The target is a GrpB family protein from Actinomycetes.

Target sequence: MKHAPVTLSPYDPQWAALFEQERVSLEAALAQWLVGPVEHIGSTSVPGLAAKPIIDMMAPVRSLSEAAAAVEVVTALGYRNGVHRPEEAHYFFKPETDNWWERTHQLHLTEPASLLWRRRVVFRDALRRRVDYRSRYEQLKRDLAHAHGTDLMAYARDKDDFVNEVLGVRDKTQAPTVSYSRKPWQSPTPDG

Starting binder sequence: MTLEEALKEAKENPNSPEAFSKLAEVAVETGEKDKLYKIAEDLYDEGAPDKSLQYIWMVLDDY

Predicted starting complex, target first:
């Protein structure tokens, strides 16, 4: 497939229920590696945000290297082990097919102190708190979805810039510098 | 590893998820992520299978 535009569905409250169903199964199966609850992340974790209906999850493991033993446990639950950022996570998508575009769920096993974990949780929390961020992000995704082989590169840069703005960073190698327990864009840390 | 070297490796191993994932990672690490759209188009036109190309799109569709 040369390119596949993202198709956005209106927010569906059943996405939270689908996450909870999967969380229960994953936590039972992964208990020996987990150091906390499985987290719902990504656009379907944000009430009111239109999204591709993918249940995106992160499971907090004590050790990425020790969690290599969990790969077979996850694949037994119907996931395919994918190759995506292997130094940061064990990545999976389901159903267990060769067609990633038709995935309904994706899962990262990663350490809670990792950049991946921290960036995804903070980004989710920002969009949950800030309607202006949620609106801007939705518009960016609609622009990308309707691009006709033209300015896809420009919209991709705009999305990267937006993510960095939300996290208060210059690039993906930096940990978030903001907290969304408050209003970060209106109450900046003097040094941050 | 340069983007050009990673691209060569992917062309030589069109059925390798690892080669395509590495290609995408290199593009990000070198600040050349925006080039992946044309790279994916060119690889598709050269016959790269969809099951390998999806590893480039995993990076492009991240977030």
């Amino acid at each position: 497939m040369k390119h596949a535009p993202v198709t956005l569905s209106p927010y569906d409250p059943q996405w939270a229920a689908l996450f909870e169903q999967e969380r229960v199964s994953l936590e039972a199966a992964l208990a020996q590696w987990l150091v906390g609850p499985v987290e719902h992340i990504g656009s379907t974790s944000v009430p009111g945000l239109a999204a591709k209906p993918i249940i995106d999850m992160m499971a907090p493991v004590r050790s990425l290297s020790e969690a290599a033993a969990a790969v077979e446990v996850v694949t037994a639950l119907g996931y395919r082990n994918g190759v995506h950022r292997p130094e940061e996570a064990h990545y999976f998508f389901k159903p267990e097919t060769d067609n990633w575009w038709e995935r309904t769920h994706q899962l990262h096993l990663t350490e809670p102190a990792s950049l991946l974990w921290r960036r995804r949780v903070v980004f989710r929390d920002a969009l949950r708190r800030r309607v202006d961020y949620r609106s801007r992000y939705e518009q960016l995704k609609r622009d990308l979805a309707h691009a006709h082989g033209t300015d896809l590169m420009a919209y991709a840069r705009d999305k990267d810039d937006f993510v960095n703005e939300v996290l208060g960073v210059r690039d993906k190698t930096q940990a978030p510098t903001v907290s969304y327990s408050r209003k970060p864009w209106q109450s900046p840390t003097p040094d941050g | 590893m340069t983007l050009e070297e990673a691209l060569k490796e992917a062309k030589e191993n069109p059925n390798s998820p690892e080669a395509f994932s590495k290609l995408a990672e290199v593009a990000v690490e070198t600040g050349e992520k925006d080039k992946l759209y044309k790279i994916a188009e060119d690889l598709y036109d050269e016959g790269a299978p969809d099951k390998s190309l999806q590893y480039i799109w995993m990076v492009l569709d991240d977030y």

All structures and binding outcomes here are computational predictions, and none has been measured.

## Mutant 1

Problem: The starting design is the current lead. What do Q54D, W57Y and M58E, all in its fourth helix, do together?

Solution: They bring a large predicted loss, and the mutant cannot be placed reliably. In the lead, binder Gln54 hydrogen-bonds to the backbone of target Asp98 and Trp100, binder Trp57 lies against target His3, Trp100 and Trp101, and binder Met58 meets target His84, Tyr91 and Trp100. Two new carboxylates probably suit this aromatic surface poorly, though no substitution is tested alone.

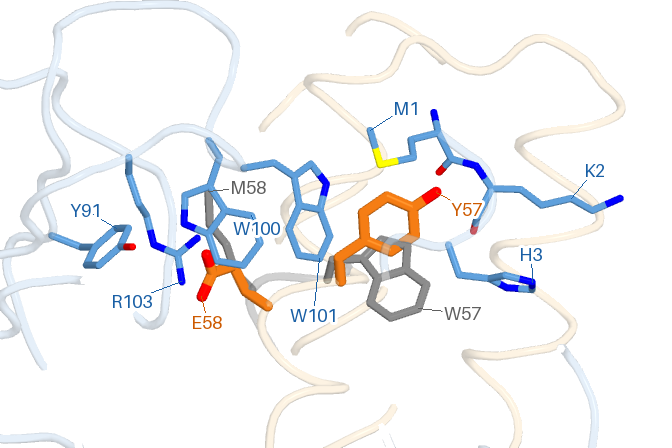
M58E and W57Y laid onto the earlier pose near target Tyr91, Trp100 and Trp101, with old side chains gray, new ones orange and target residues blue. Dashes in these pictures mark polar contacts in a single prediction; the text goes by what most predictions agree on, which may be fewer bonds.

## Mutant 2

Problem: Does reversing a charge in the second helix with E18K matter?

Solution: Predicted binding is about unchanged, so the lead stays. Neither side chain holds a steady contact. Elsewhere, binder Glu41 gains a hydrogen bond to target His148, while binder Lys33 loses its salt bridge to target Asp160.

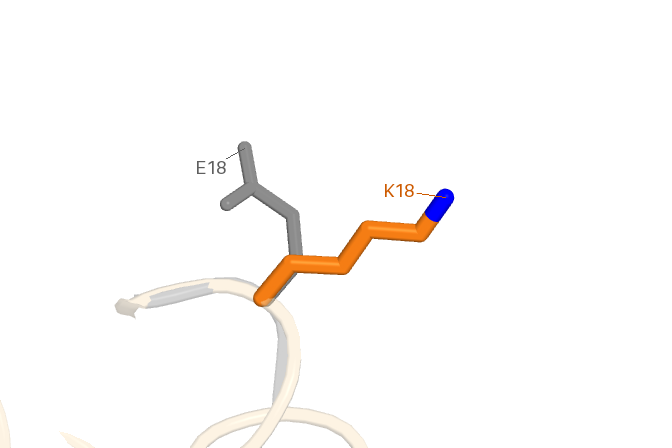
E18K, with the old binder laid onto the new pose and no target residue close enough to draw.

## Mutant 3

Problem: How does the lead respond to S21P, E41F and Y55F, one each in its second, third and fourth helices?

Solution: The predicted loss is large, with no dependable pose. Binder Ser21 and Tyr55 originally touch target Val83, and binder Glu41 rests against target Lys2. Proline may distort the helix, and Phe41 removes a negative charge beside a lysine, but these effects cannot be separated.

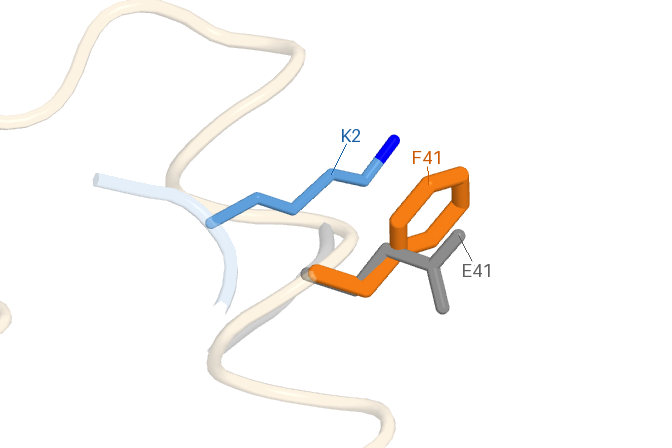
E41F laid onto the earlier pose beside target Lys2.

## Mutant 4

Problem: What follows from Y37G in the third helix, with Y55L and M58E in the fourth?

Solution: A large predicted loss follows, again without a trustworthy pose. Glycine removes the ring that binder Tyr37 sets against target Leu152, Met153 and Ala156. Leucine replaces the ring beside target Val83, and glutamate puts charge where methionine meets the target's aromatics. Any of these could weaken the packing.

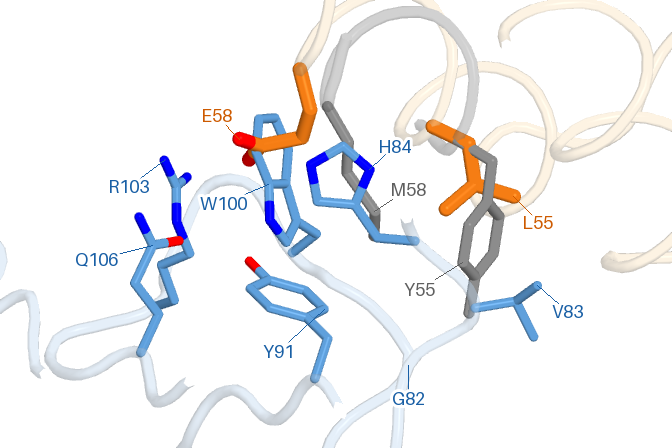
M58E and Y55L laid onto the earlier pose near target Val83, His84, Tyr91 and Trp100.

## Mutant 5

Problem: What happens with K33Y and E41K in the third helix, plus Y63F at the C-terminus?

Solution: The prediction comes out level, and the lead is retained. The pose, however, is different. Binder residue 33 trades its salt bridge with target Asp160 for contact with target His3 and Trp101, and residue 41 moves from target Lys2 to Val83. Residue 63 leaves target Arg120, Phe123 and Val163 for Val6, Trp101 and Leu144. Similar outcomes can thus conceal different interfaces.

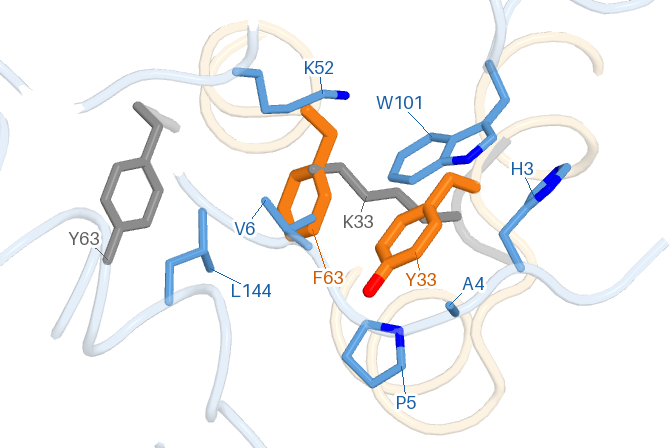
Y63F and K33Y near target His3, Val6, Trp101 and Leu144, with the old binder laid onto the new pose.

## Mutant 6

Problem: And if Y63F is paired with D50E in the fourth helix?

Solution: There is no appreciable predicted change, and neither is kept. Binder Glu50 gives up aspartate's hydrogen bond to the backbone of target Met1 and only grazes target Trp101. Binder Phe63 keeps tyrosine's contacts, including backbone hydrogen bonds to target Tyr137 and Lys159, and adds target Arg119. Here the ring appears to suffice.

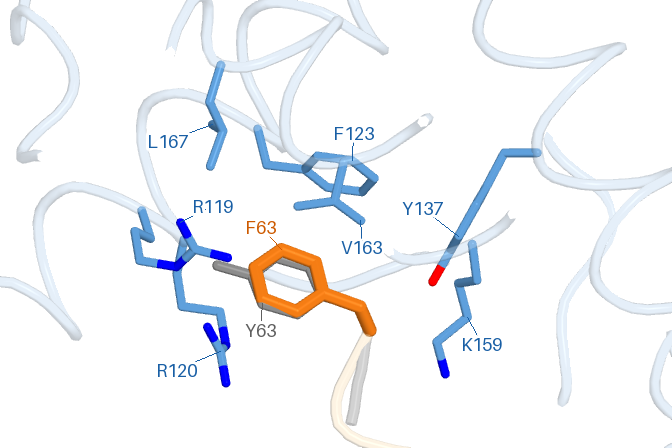
Y63F among target Arg119, Arg120, Phe123 and Val163.

## Mutant 7

Problem: What does P17K, in the second helix, do by itself?

Solution: It causes a large predicted loss and is dropped. Neither residue contacts the target steadily, and binder Tyr63 merely swaps a backbone hydrogen bond to target Lys159 for a hydrogen bond to target Arg119. The contacts do not explain this result; perhaps proline helps shape the binder's own fold.

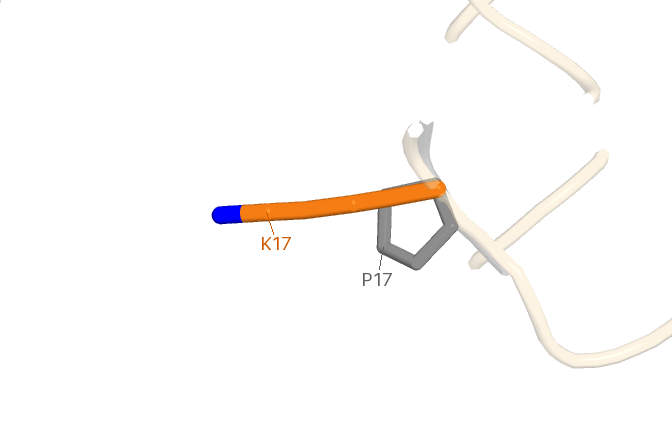
P17K, with the old binder laid onto the new pose and no target residue within drawing range.

## Mutant 8

Problem: What is the effect of shortening a fourth-helix side chain with M58V?

Solution: The result is a predicted gain, and this mutant becomes the current lead. Valine keeps methionine's partners, target His84, Tyr91 and Trp100, so a compact, branched group may simply fit them better. Binder Glu41 gains a hydrogen bond to target His3, and binder Asp62 reaches target His84, although binder Gln54 loses its bonds to the target backbone.

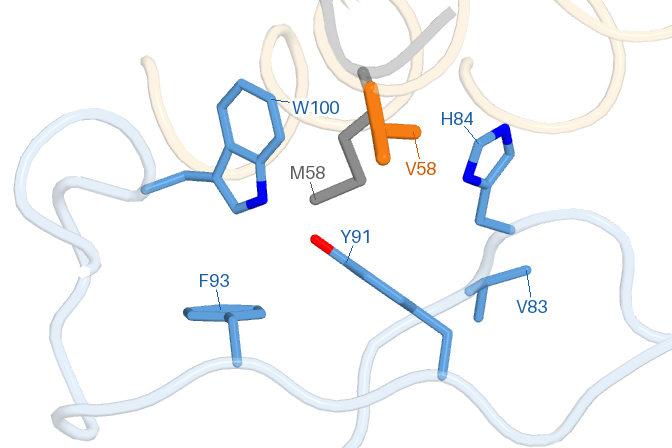
M58V beside target His84, Tyr91 and Trp100.

## Mutant 9

Problem: How do S21T in the second helix and K51R in the fourth affect the new lead?

Solution: Though chemically conservative, the pair produces a large predicted loss. Binder residue 21 still just brushes target Val83, while residue 51 loses its faint contact with target Asp98. The pose shifts, and binder Tyr37 parts from target Tyr155. These modest changes hardly explain the size of the loss.

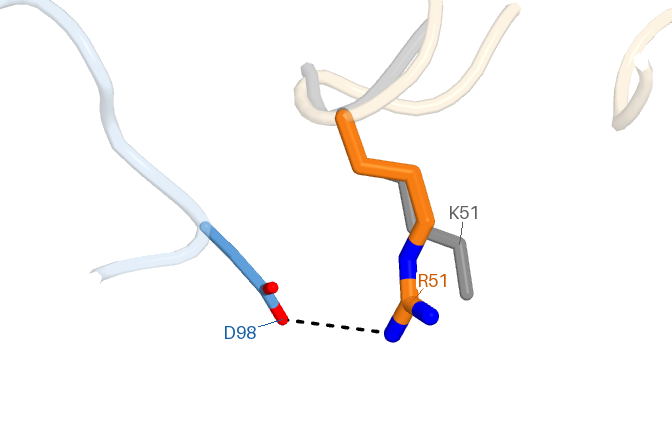
K51R with target Asp98.

## Mutant 10

Problem: What comes of E29F in the second helix, with K51E and Y55F in the fourth?

Solution: Another large predicted loss leaves the lead in place. The binder adopts a different pose, where Phe29, replacing a glutamate without steady partners, meets target Arg80, Phe93 and Trp100. Binder residue 55 moves from target Val83 to His3, Pro5 and Trp101, and Glu51 holds no lasting contact. The added hydrophobic ring may encourage this poorer arrangement.

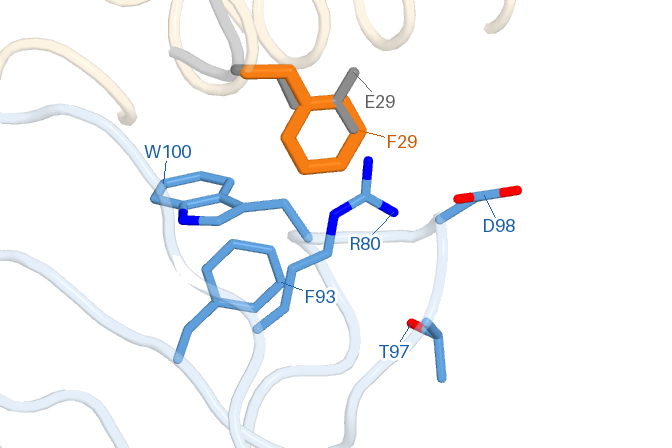
E29F near target Arg80, Phe93 and Trp100, with the old binder laid onto the new pose.

## Mutant 11

Problem: What does Y63F do alone, now that the lead carries Val58?

Solution: This time there is a predicted loss, so tyrosine stays. The ring still sits against target Arg120, Phe123 and Val163, but a hydrogen bond to Arg120 and a backbone hydrogen bond to target Lys141 disappear. The starting design has neither bond, which may explain why removing the hydroxyl is tolerated in mutant 6.

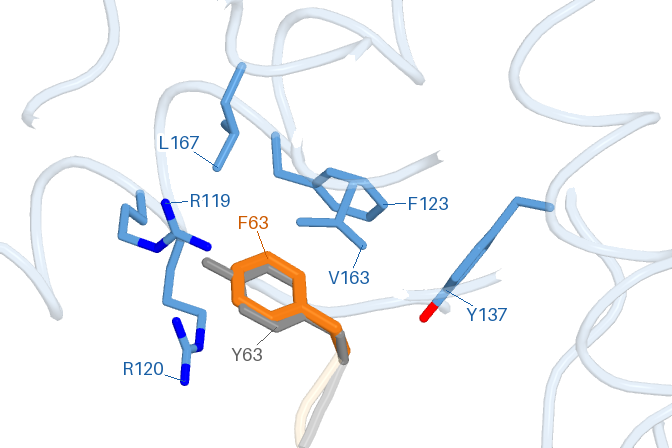
Y63F beside target Arg120, Phe123, Tyr137 and Val163.

## Mutant 12

Problem: How does the lead fare with E29A, D45N and V58L, spread over its last three helices?

Solution: It suffers a predicted loss, and all three are discarded. Binder Leu58 keeps valine's aromatic partners, and residue 29 stays out of steady contact. Binder Asn45, being neutral, loses aspartate's salt bridge to target Lys2, and binder Tyr44 also leaves that lysine. This loosening is a plausible cause, though leucine's shape may contribute.

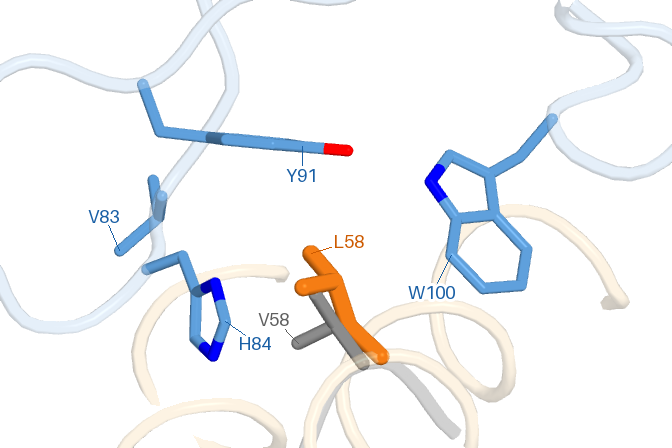
V58L beside target His84, Tyr91 and Trp100.

## Mutant 13

Problem: What do V58I, D61N and D62E do at the end of the fourth helix and in the loop beyond?

Solution: Together they give a predicted gain and are carried forward as the current lead. Binder Ile58 retains target His84, Tyr91 and Trp100. Binder Asn61 stays against Trp100 but loses the salt bridge to target Arg103. Binder Glu62 keeps the bridge to target Arg85, while a backbone hydrogen bond replaces the one to target Arg120. The pose shifts, bringing binder Glu18 and Ser21 against target Val83 and binder Val28 against target Lys172. This better-seated second helix may explain the gain, but no single substitution earns the credit.

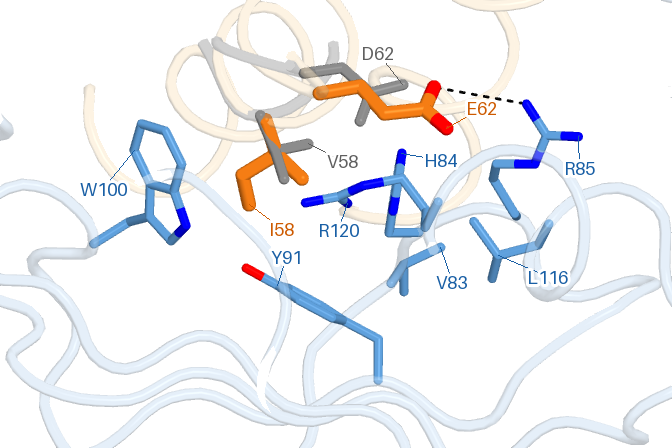
D62E and V58I near target His84, Arg85, Tyr91, Trp100 and Arg120.

## Mutant 14

Problem: What if two glutamates shorten, through E25D in the second helix and E62D in the final loop?

Solution: A predicted loss results, and both glutamates remain. Binder Asp25 loses the salt bridge to target Lys172, probably for lack of reach, and only skims target Arg85 and Pro86. Binder Asp62 bridges both target Arg85 and Arg120 but loses the backbone hydrogen bond to Arg120.

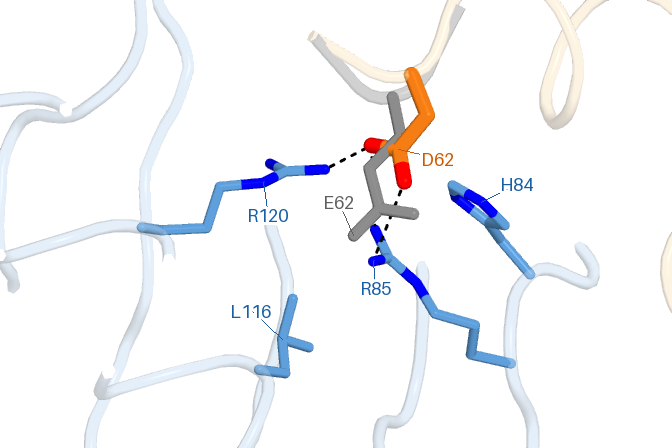
E62D near target His84, Arg85 and Arg120.

## Mutant 15

Problem: What is the outcome of D34N in the third helix, V59I in the fourth and E62K in the final loop?

Solution: The mutant shows a large predicted loss and is set aside. In a different pose, binder residue 34 leaves target Met153 and Arg157 for Trp101, and residue 59 moves from the edge of target His84 to Leu152. Binder Lys62 lands by target Ala145 and Tyr155. Repulsion from target Arg85, glutamate's former partner, could drive the move, though this is not isolated.

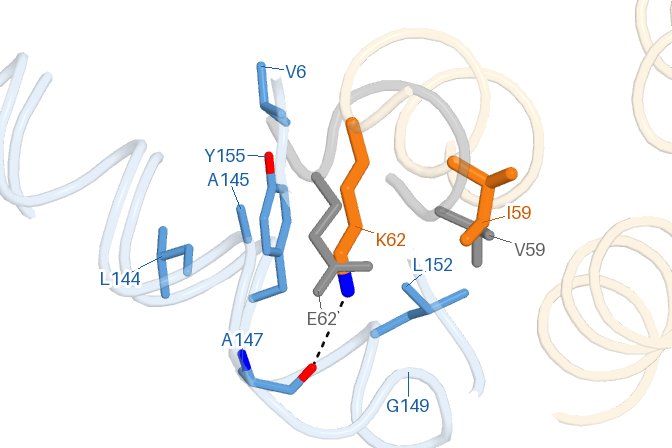
E62K and V59I near target Ala145, Leu152 and Tyr155, with the old binder laid onto the new pose.

## Mutant 16

Problem: What happens when E18F and E25Q remove two charges from the second helix?

Solution: The prediction is a loss, so the lead stands. Binder Phe18 touches target Val83 just as glutamate does, but Gln25 cannot maintain the salt bridge to target Lys172. Mutant 14 also loses that bridge, suggesting that it matters, although both mutants carry a second substitution.

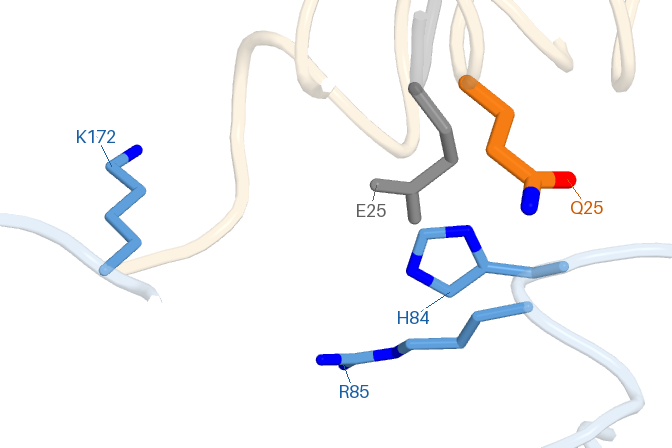
E25Q with target His84, Arg85 and Lys172.

## Mutant 17

Problem: How do V28D in the second helix and W57Y in the fourth work out?

Solution: They yield a predicted gain, making this mutant the current lead. Where valine only touches target Lys172, binder Asp28 forms salt bridges with Lys172 and Arg85, despite the like charge of target Asp160 nearby. Binder Tyr57 keeps target Trp101, exchanges target Met1 for His3, and hydrogen-bonds to the His3 backbone. Either set of polar contacts could be responsible. W57Y also appears in mutant 1, so that loss probably owes more to its companions.

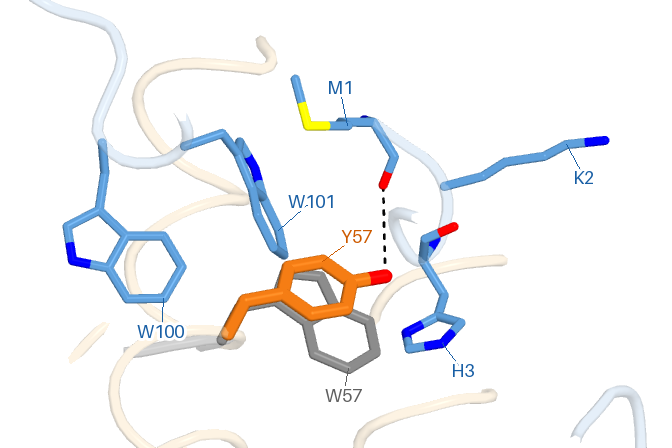
W57Y near target Met1, His3 and Trp101.

## Mutant 18

Problem: What does D34N, in the third helix, do on its own?

Solution: Predicted binding holds steady, and the substitution is not adopted. Binder Asn34 still lies against target Met153 and Arg157 but forms no salt bridge. That bridge seems dispensable here, which points toward the other substitutions in mutant 15.

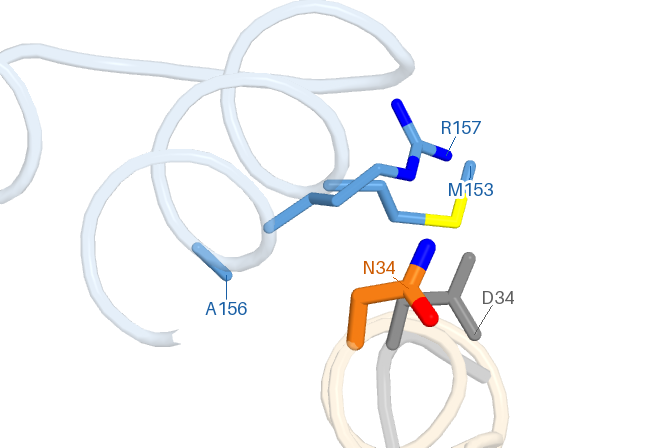
D34N beside target Met153, Ala156 and Arg157.

## The design and its target

The best design is mutant 17, which differs from the start by V28D, W57Y, M58I, D61N and D62E. Its predicted gain over the start is large, and its interface is modelled with confidence.

Final binder sequence: MTLEEALKEAKENPNSPEAFSKLAEVADETGEKDKLYKIAEDLYDEGAPDKSLQYIYIVLNEY

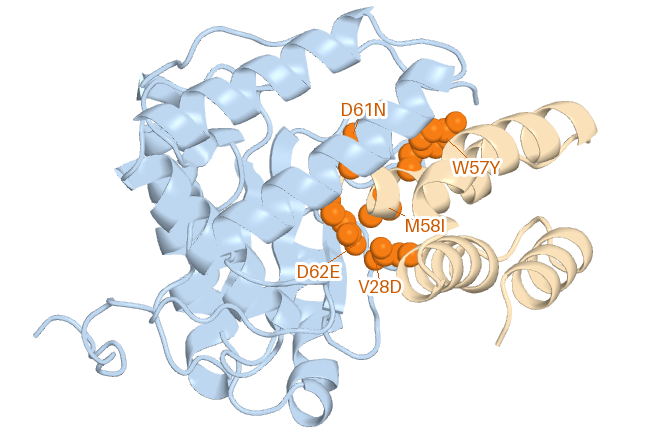
The whole final complex, with the target pale blue, the binder pale orange and side chains that differ from the start as orange spheres.

The predictions favor a compact, branched hydrophobic residue at binder position 58, valine or isoleucine, against target His84, Tyr91 and Trp100. Around it, binder Gln54 and Tyr57 hydrogen-bond to the target backbone while lying against its tryptophans. Binder Tyr37 covers target Leu152 and Ala156, and binder Tyr55 covers target Val83. Position 63 favors an aromatic ring against target Arg120, Phe123 and Val163, preferably tyrosine.

They also favor acidic side chains at binder positions 28 and 62, and probably glutamate at 25, facing target Arg85 and Lys172, whereas charge at 34 appears optional. They argue against losing binder Pro17 to lysine and, on the weaker evidence of combined substitutions, against charge at 58, lysine at 62, proline at 21 and removal of the ring at 37.